# Designing a minibinder for an SMI1/KNR4 family protein from Lewinella sp. IMCC34191

Target: MDSINRLLDTYSFRQRELRVPLIVSGIESKFGCELPSDYKLFLENYEAFEDFIGNEYVRLWGAEDIIEANTDYQIPLQFFNVLGIGGNGAGEFIGLEYRQYAVDRVIISPLIFTDSNDHIKIGDSFFDFLLRLHKGKDWFE

Starting binder: SAQEAALATYRALKAQQNALLERYPGVDSQEEIFLDFAERFDALLFSFYGRPFPGGGELRRRRFR

Computed backbone of the complex, before any changes:
């Protein structure tokens, strides 16, 4: 049985000494959104992550960085209905794309563009996104 | 414009990275290329947005110790 905790234990995820639920609720208040439970579990219990998962380089921001990163890169302003959660070290960010107040998909998109967003779906949920990479899928499968 | 110049640099870095990934298919070479270009893309984003990319560099620091 695969679970998000077992998947996170396979990689270099670092569990926090103290949970940070107030920081996470602050993110929800700042952006007026409800974070999905699997992603909230990560943010509240784990620190920032940066390592390979499968064949891909993955960066996941810690809870302390989410507000500043999204503000500094203007992600919700530039990529309507998207909250950034990390990147791939190749000029793209990973985001949660909302539809009707709930996360519809996980996407990857360039941070530098001129006319349009070339969102690419990389998962149905935060856990699904990580599991796809763990199984060796690339960003386009 | 500054956006157009940054986009041109981004595309050049992607082309260079892709060419190396195609030429060197071994896992260790692939990881080295990703780590090297992560620094180059971070520098581009810092130059364009004026902000460092949050987190990052832990694996690179371990490899260069």
């Amino acid at each position: 049985m695969d679970s998000i905790n077992r998947l996170l234990d396979t990689y270099s995820f670092r569990q926090r000494e103290l949970r940070v639920p107030l920081i996470v609720s602050g993110i929800e208040s700042k952006f007026g959104c409800e974070l999905p439970s699997d992603y909230k579990l990560f943010l509240e219990n784990y620190e920032a992550f940066e390592d390979f998962i499968g064949n891909e380089y993955v960066r996941l921001w810690g809870a302390e960085d989410i507000i500043e990163a999204n503000t500094d890169y203007q992600i919700p302003l530039q990529f309507f209905n998207v909250l950034g959660i990390g990147g791939n070290g190749a000029g793209e960010f990973i985001g949660l794309e909302y539809r009707q107040y709930a996360v519809d998909r996980v996407i990857i998109s360039p941070l530098i563009f001129t006319d349009s967003n070339d969102h690419i779906k990389i998962g149905d949920s935060f856990f699904d996104f990580l599991l796809r990479l763990h199984k060796g899928k690339d960003w386009f499968e | 414009s500054a956006q157009e110049a940054a986009l041109a640099t981004y595309r050049a870095l992607k082309a260079q990275q892709n060419a190396l990934l195609e030429r060197y298919p071994g896992v260790d070479s692939q990881e080295e290329i990703f780590l090297d270009f992560a620094e180059r893309f971070d520098a581009l984003l810092f130059s364009f947005y004026g902000r460092p990319f949050p987190g990052g560099g832990e694996l690179r620091r371990r490899r260069f110790r």

All structures and outcomes here are computed predictions, not measurements.

## E31V

What is the binding verdict on E31V? No real change is predicted. In the binder's second helix, valine packs against target F52 as glutamate does, so the charge appears dispensable. The starting binder remains the reference, the best design so far.

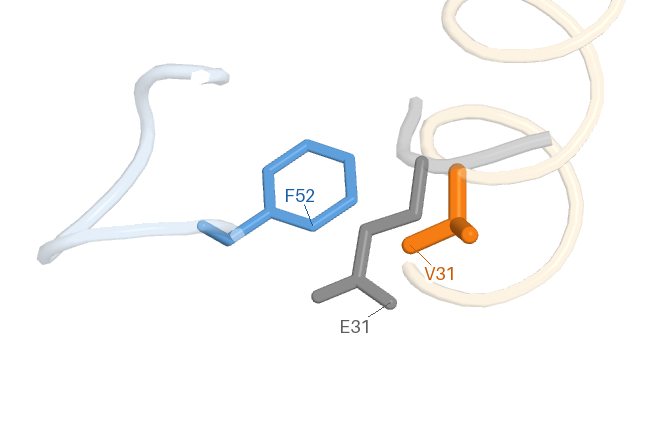
E31V beside target F52, with the old side chain in gray, the new one in orange and the target in blue. Dashes in these pictures mark polar contacts in a single prediction; a bond that most other predictions lack is treated as absent in the text.

## Q3R

Is the effect of Q3R on affinity positive, negative or null? Positive, in the prediction. Glutamine in the first helix only grazes target I112 and F113. The longer arginine packs against F113 and T114 and hydrogen-bonds to the F113 backbone, which probably explains the gain. This variant becomes the reference.

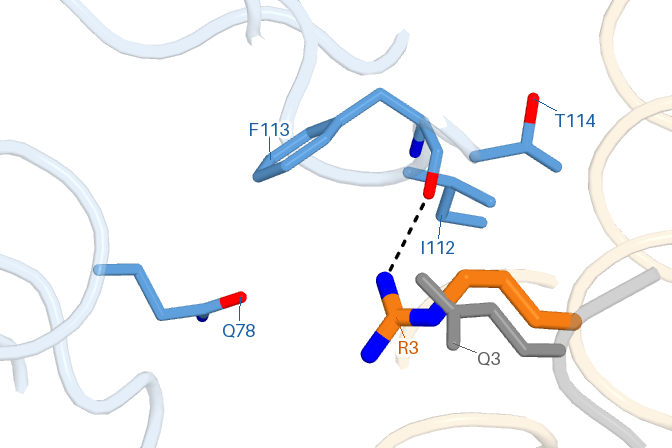
Q3R with target Q78, I112, F113 and T114.

## R3H

Does R3H help, hurt or do neither? It hurts predicted binding. Histidine, apparently too short to reproduce arginine's contacts with target F113 and T114, merely brushes I112. Binder Y49 also loses a hydrogen bond to target Q78. R3 stays.

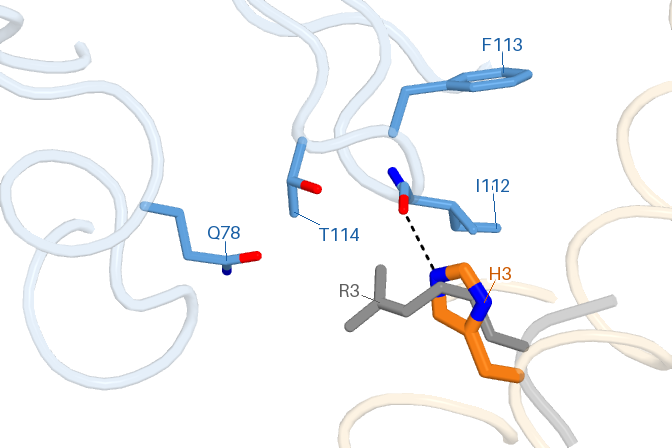
R3H with target Q78, I112, F113 and T114.

## Y49M

Should Y49M be carried forward? No, it greatly undermines predicted binding. At the end of the second helix, tyrosine packs against target Y73 and L111 and hydrogen-bonds to Q78 and the L111 backbone. Methionine keeps only the Y73 contact, suggesting that both ring and hydroxyl matter.

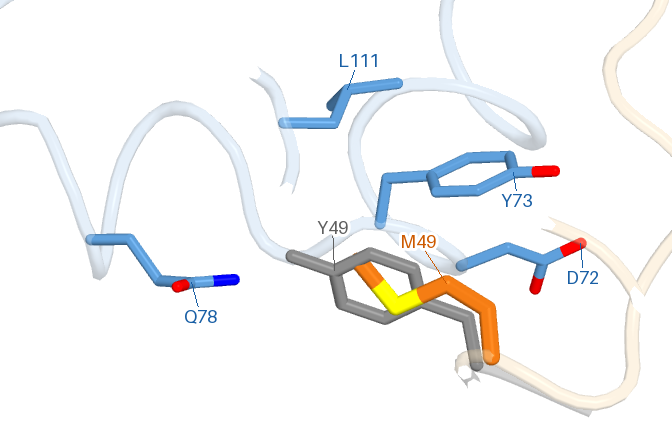
Y49M with target D72, Y73, Q78 and L111.

## Y10K, A15V and F53D

Do Y10K, A15V and F53D together favor or disfavor complex formation? They strongly disfavor it in the model, which cannot place the binder reliably.

In the reference, first-helix Y10 packs against target G91 and hydrogen-bonds to E92, while A15 has no consistent contact. Loop residue F53 lies against target W61, Y73, G87 and L111. Putting a charge in that greasy pocket is plausibly costly, but no single replacement can be blamed. All three are dropped.

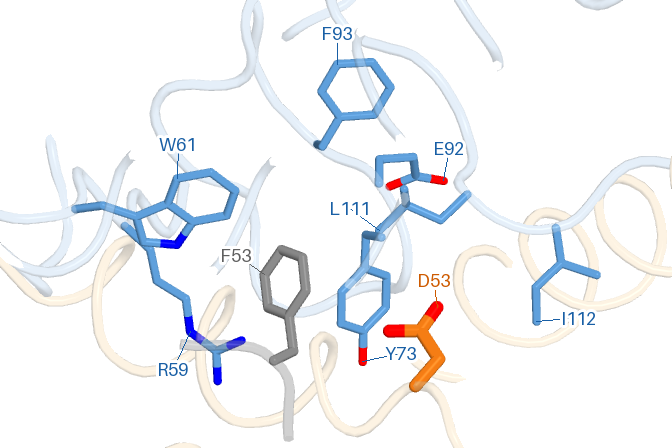
F53D, overlaid on the earlier design's pose, with target R59, W61, Y73 and L111.

## F41H

After F41H, does the binder hold the target more or less tightly? Neither, by prediction. Histidine in the second helix covers target G89, A90 and G91 as phenylalanine does. Glycines leave the backbone exposed, and either flat ring seems able to rest on it. The reference keeps F41.

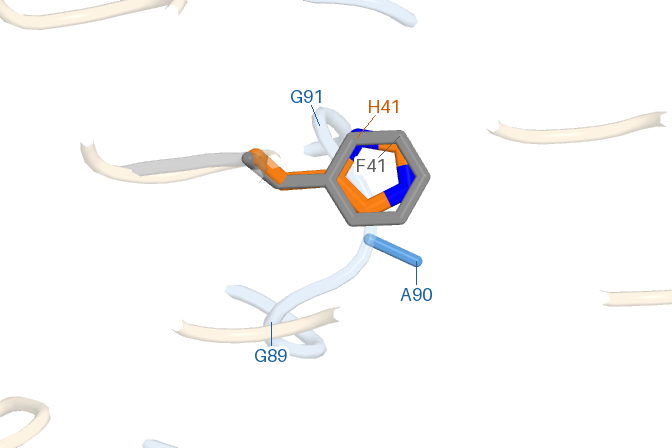
F41H with target G89, A90 and G91.

## A38F, F53A and R63Q

What is the verdict on A38F, F53A and R63Q combined? Much weaker predicted binding, so none is kept. F38 in the second helix adds target Y57 to alanine's G89 contact, and third-helix position 63 has no lasting contact either way. A53 keeps a backbone hydrogen bond to target Y73 but loses all of the ring's packing. The emptied pocket is a likely cause, though it is not isolated.

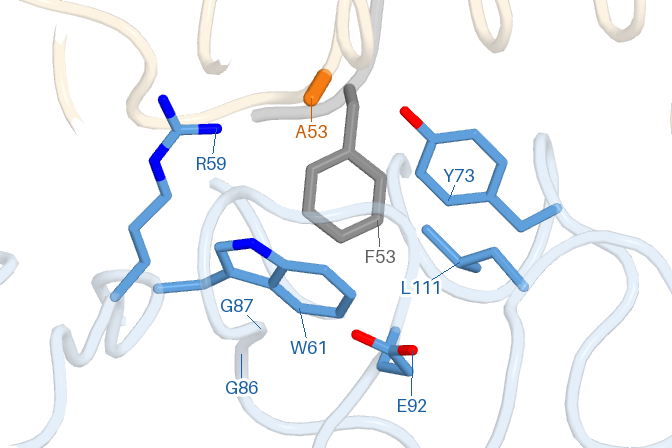
F53A with target W61, Y73, G87 and L111.

## F41T

What effect does F41T have on affinity? A negative one is predicted. Of the three target residues under the ring, threonine touches only A90. A small, branched side chain probably covers this loop too poorly, and F41 stays.

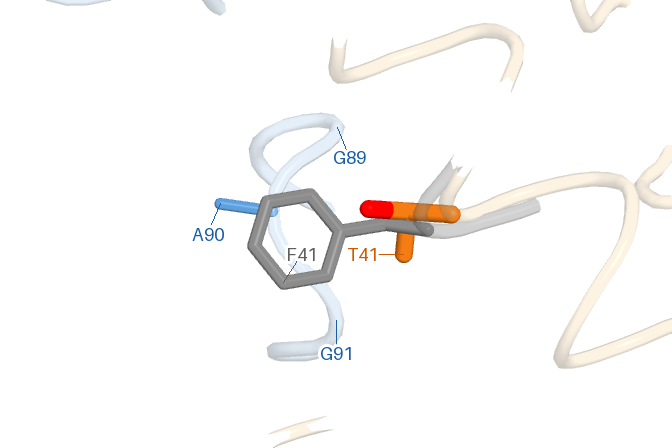
F41T with target G89, A90 and G91.

## R51V

Does R51V help or hurt? It helps predicted binding. In the binder's loop, arginine forms a salt bridge with target D72 and a backbone hydrogen bond to Y73. Valine gives up both and packs against the two residues instead.

Nearby, binder G57 gains a backbone hydrogen bond to target E50, while binder F53 gains target R59 but loses G87 and its bond to Y73. The benefit may come from the loop settling differently. This variant becomes the reference.

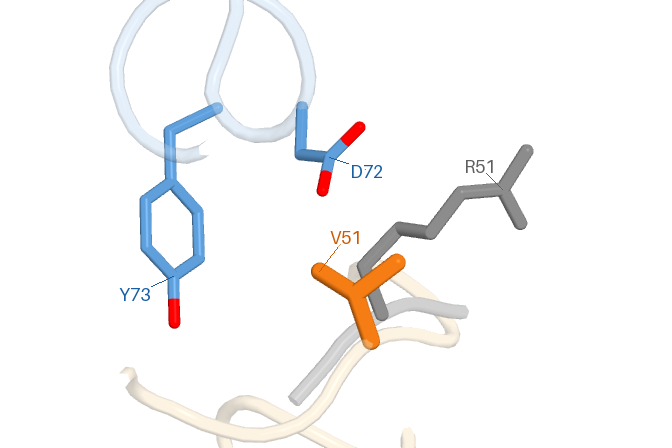
R51V with target D72 and Y73.

## E58D

Is E58D worth keeping? No, it is predicted to weaken binding. Glutamate in the third helix makes a salt bridge with target R14 and a backbone hydrogen bond to E50. Aspartate, one carbon shorter, makes neither, and neighboring binder L59 loses packing against target D51 and F52. Charge alone seems insufficient without the reach.

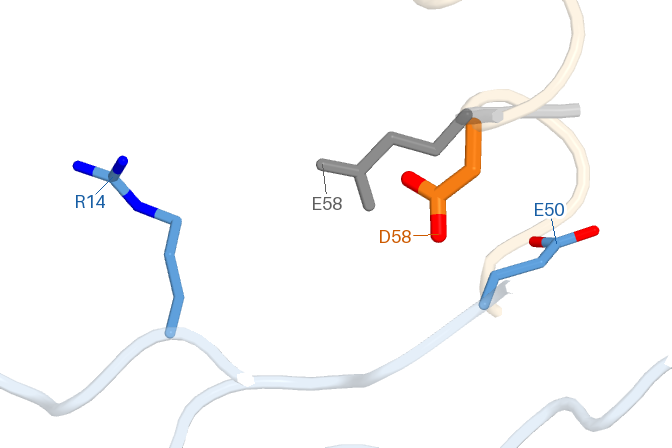
E58D with target R14 and E50.

## F41L

Does F41L favor or disfavor the complex? The model strongly disfavors this variant, and it is dropped. Leucine touches target A90 and G91 but misses G89. With the histidine and threonine results, this suggests that a flat shape matters more than hydrophobicity, although the contacts do not explain so large a loss.

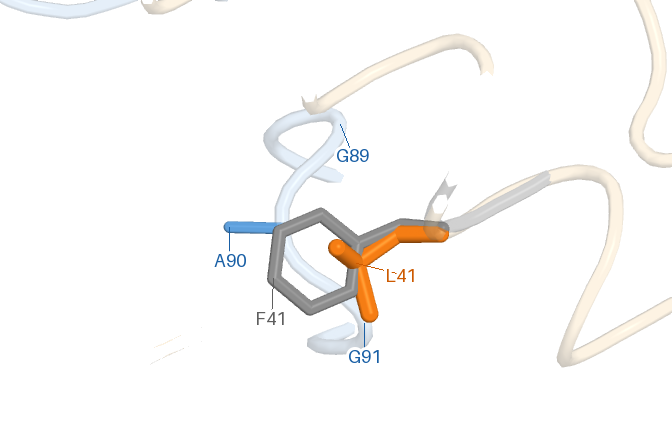
F41L with target G89, A90 and G91.

## D42E

With D42E, is binding tighter or looser? Far looser, by prediction. Both acids form a salt bridge from the second helix to target R59, but binder E58 loses its bridge to target R14. The extra carbon may disturb the fit, though the contacts leave the size of the penalty unexplained. D42 stays.

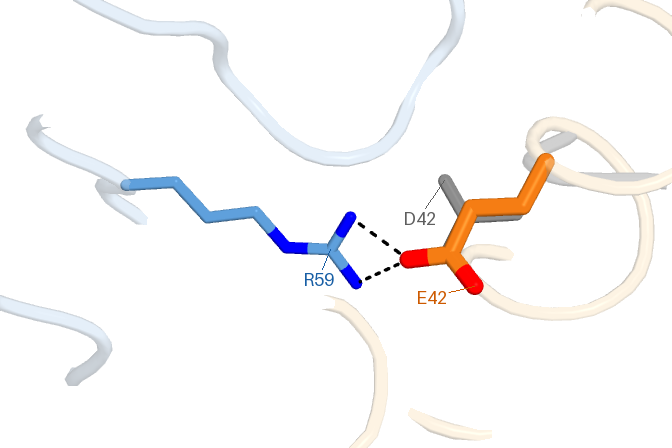
D42E with target R59.

## A38W

What is the verdict on A38W? Much weaker binding is predicted. Alanine fits against target Y57 and G89, whereas tryptophan keeps G89 and trades Y57 for E50 and R59. Binder L35, G57 and E58 lose contacts with target F52, E50 and R14, respectively. The bulky ring probably displaces its surroundings, and A38 stays.

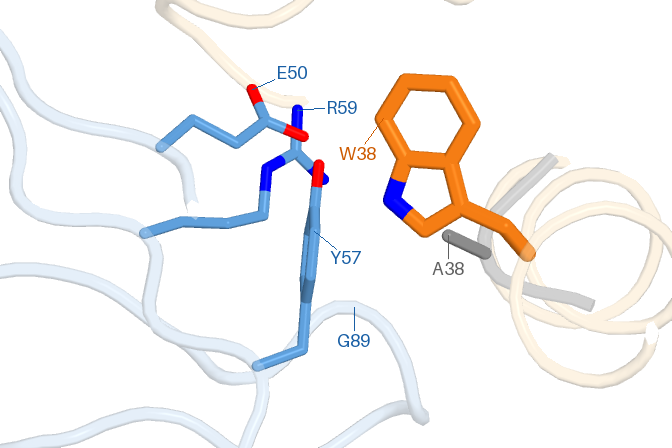
A38W with target E50, Y57, R59 and G89.

## F41Y, P54K and G55T

What do F41Y, P54K and G55T together do to affinity? Their predicted effect is negative. Y41 touches only A90 in the target's glycine-rich loop. In the binder's loop, K54 swaps proline's packing on target W61 for a backbone hydrogen bond, keeps D65 and adds a salt bridge to E68. T55 packs against target R59, where glycine only skims E50.

Poorer coverage at 41 or a reshaped binder loop could outweigh the new contacts, but the effects cannot be separated. None is kept.

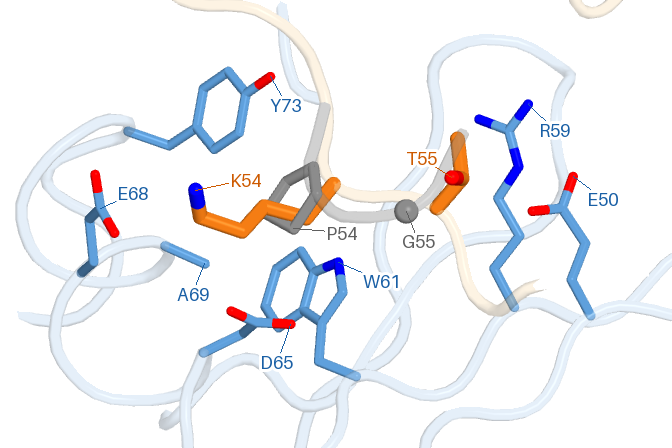
P54K and G55T with target E50, R59, W61, D65 and E68.

## F34K, F53Y and L59R

Do F34K, F53Y and L59R help or hurt as a set? They help predicted binding. In the second helix, K34 retains phenylalanine's packing on target F52 and adds a salt bridge to E56 and a hydrogen bond to the N55 backbone. Y53 still packs against target R59 and W61, losing Y73 but gaining a hydrogen bond to W61.

In the third helix, binder R59 gives up leucine's contacts with target D51, F52 and Y57, and binder G57 and E58 lose their bonds to target E50 and R14. The new polar contacts may outweigh these losses, but no replacement earns credit alone. All three enter the reference.

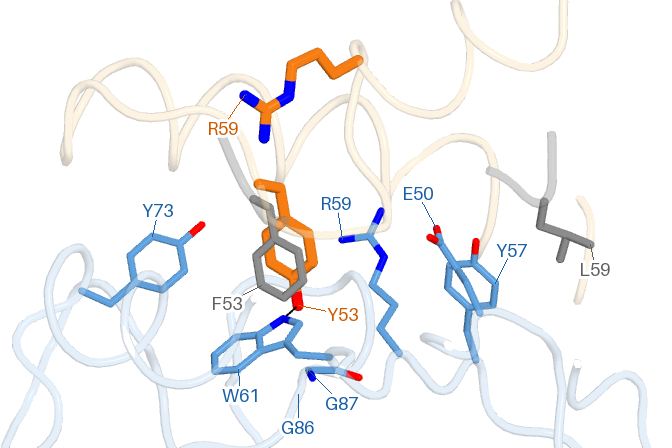
F53Y and L59R with target Y57, R59, W61 and Y73.

## R3N

Should R3N be adopted? It is optional, since predicted binding is essentially unaffected. In this reference, arginine only grazes target Q78, I112, F113 and T114, and asparagine grazes I112. Arginine's advantage seems to depend on a pose that lets it engage F113 and T114. R3 is left in place.

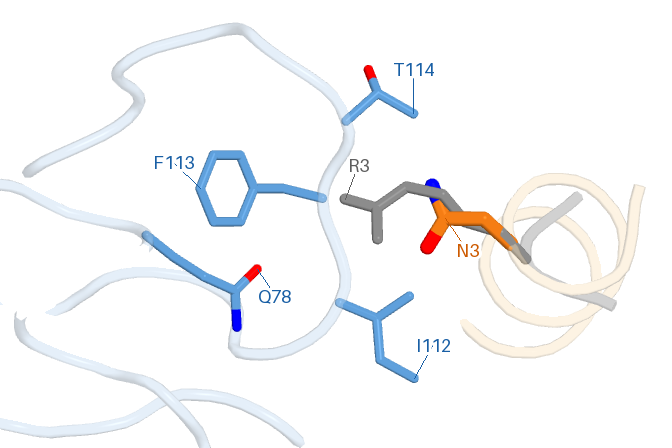
R3N with target Q78, I112, F113 and T114.

## L35F

Does L35F favor or disfavor complex formation? Neither, in the model. Leucine in the second helix packs against target F52 and Y57, while phenylalanine touches only Y57. The larger side chain brings no evident benefit, and L35 stays.

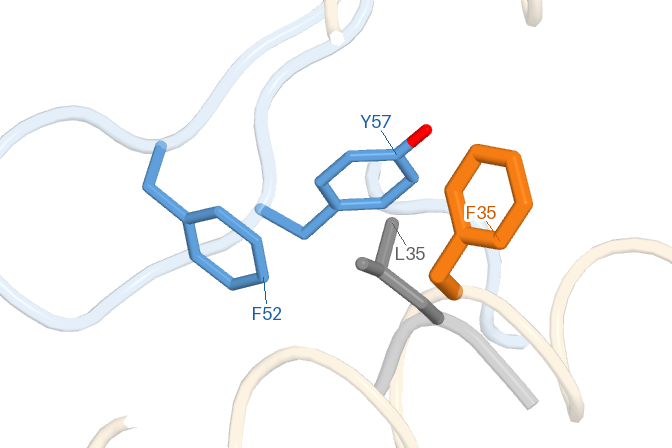
L35F with target F52 and Y57.

## L35A

After L35A, is the hold on the target tighter or looser? It is predicted to be about the same, although alanine loses both target F52 and Y57. Tolerance of both larger and smaller residues suggests that position 35 contributes little here. The reference is unchanged.

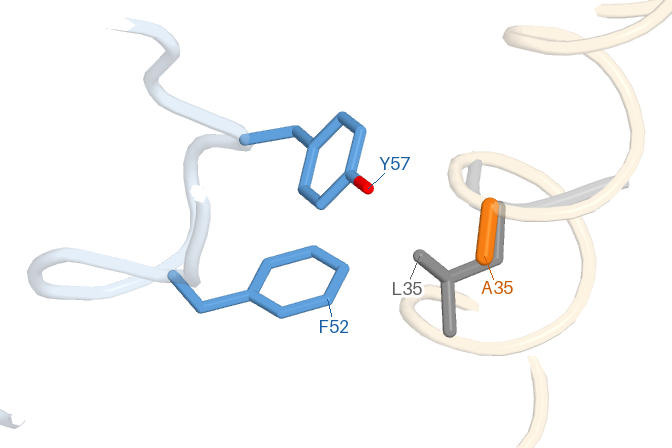
L35A with target F52 and Y57.

## K14A

What is the verdict on K14A? No real change in predicted binding. Alanine removes the first helix's salt bridge to target E92, and binder Y10 loses its hydrogen bond to E92 and its packing on P110. These interactions may barely repay the cost of shedding water. K14 stays.

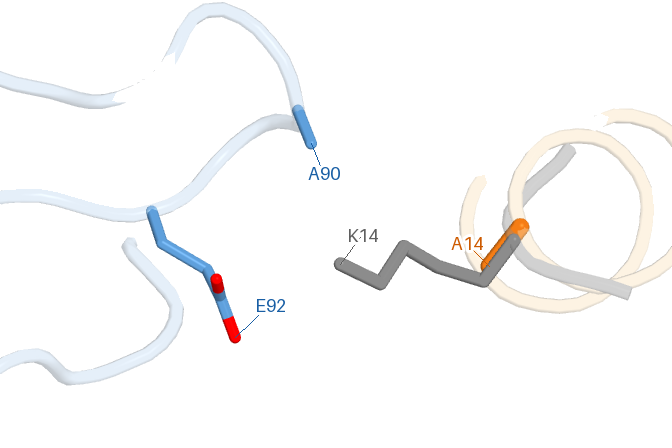
K14A with target A90 and E92.

## The final design

The best design carries Q3R, F34K, R51V, F53Y and L59R. Its interface is modelled with confidence, and its predicted binding is far better than the starting binder's.

Final binder: SAREAALATYRALKAQQNALLERYPGVDSQEEIKLDFAERFDALLFSFYGVPYPGGGERRRRRFR

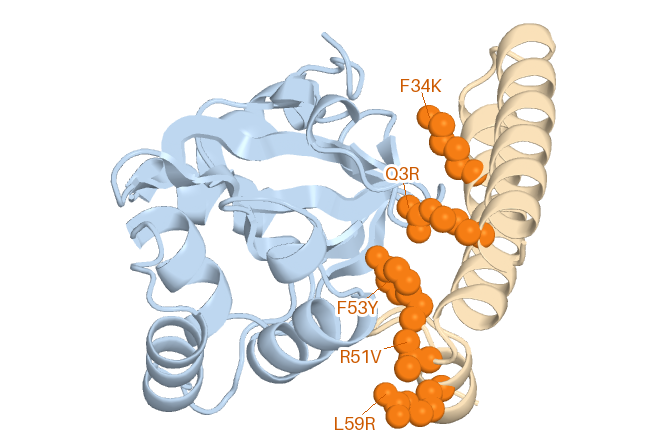
The final complex, with the target in pale blue, the binder in pale orange and side chains that differ from the start as orange spheres.

## What this target wants

The predictions favor a flat ring, phenylalanine or histidine, at binder position 41 over target G89–G91, and tyrosine at 49 against target Y73 and L111. They also favor a small residue at 38, aspartate at 42 facing target R59, and valine over arginine at 51. Binder A6, L7, L44, L45 and F48 form a hydrophobic patch around target I112, though none is tested by replacement.

Variants with several replacements suggest an aromatic residue at binder 53 beside target W61, and lysine at 34 near target E56. Arginine at 3 and glutamate at 58 appear useful when the pose lets them reach the target, while positions 14, 31 and 35 tolerate the replacements tried.

The predictions argue against bulk at binder 38, leucine or threonine at 41, methionine at 49, and changing the length of the acids at 42 and 58.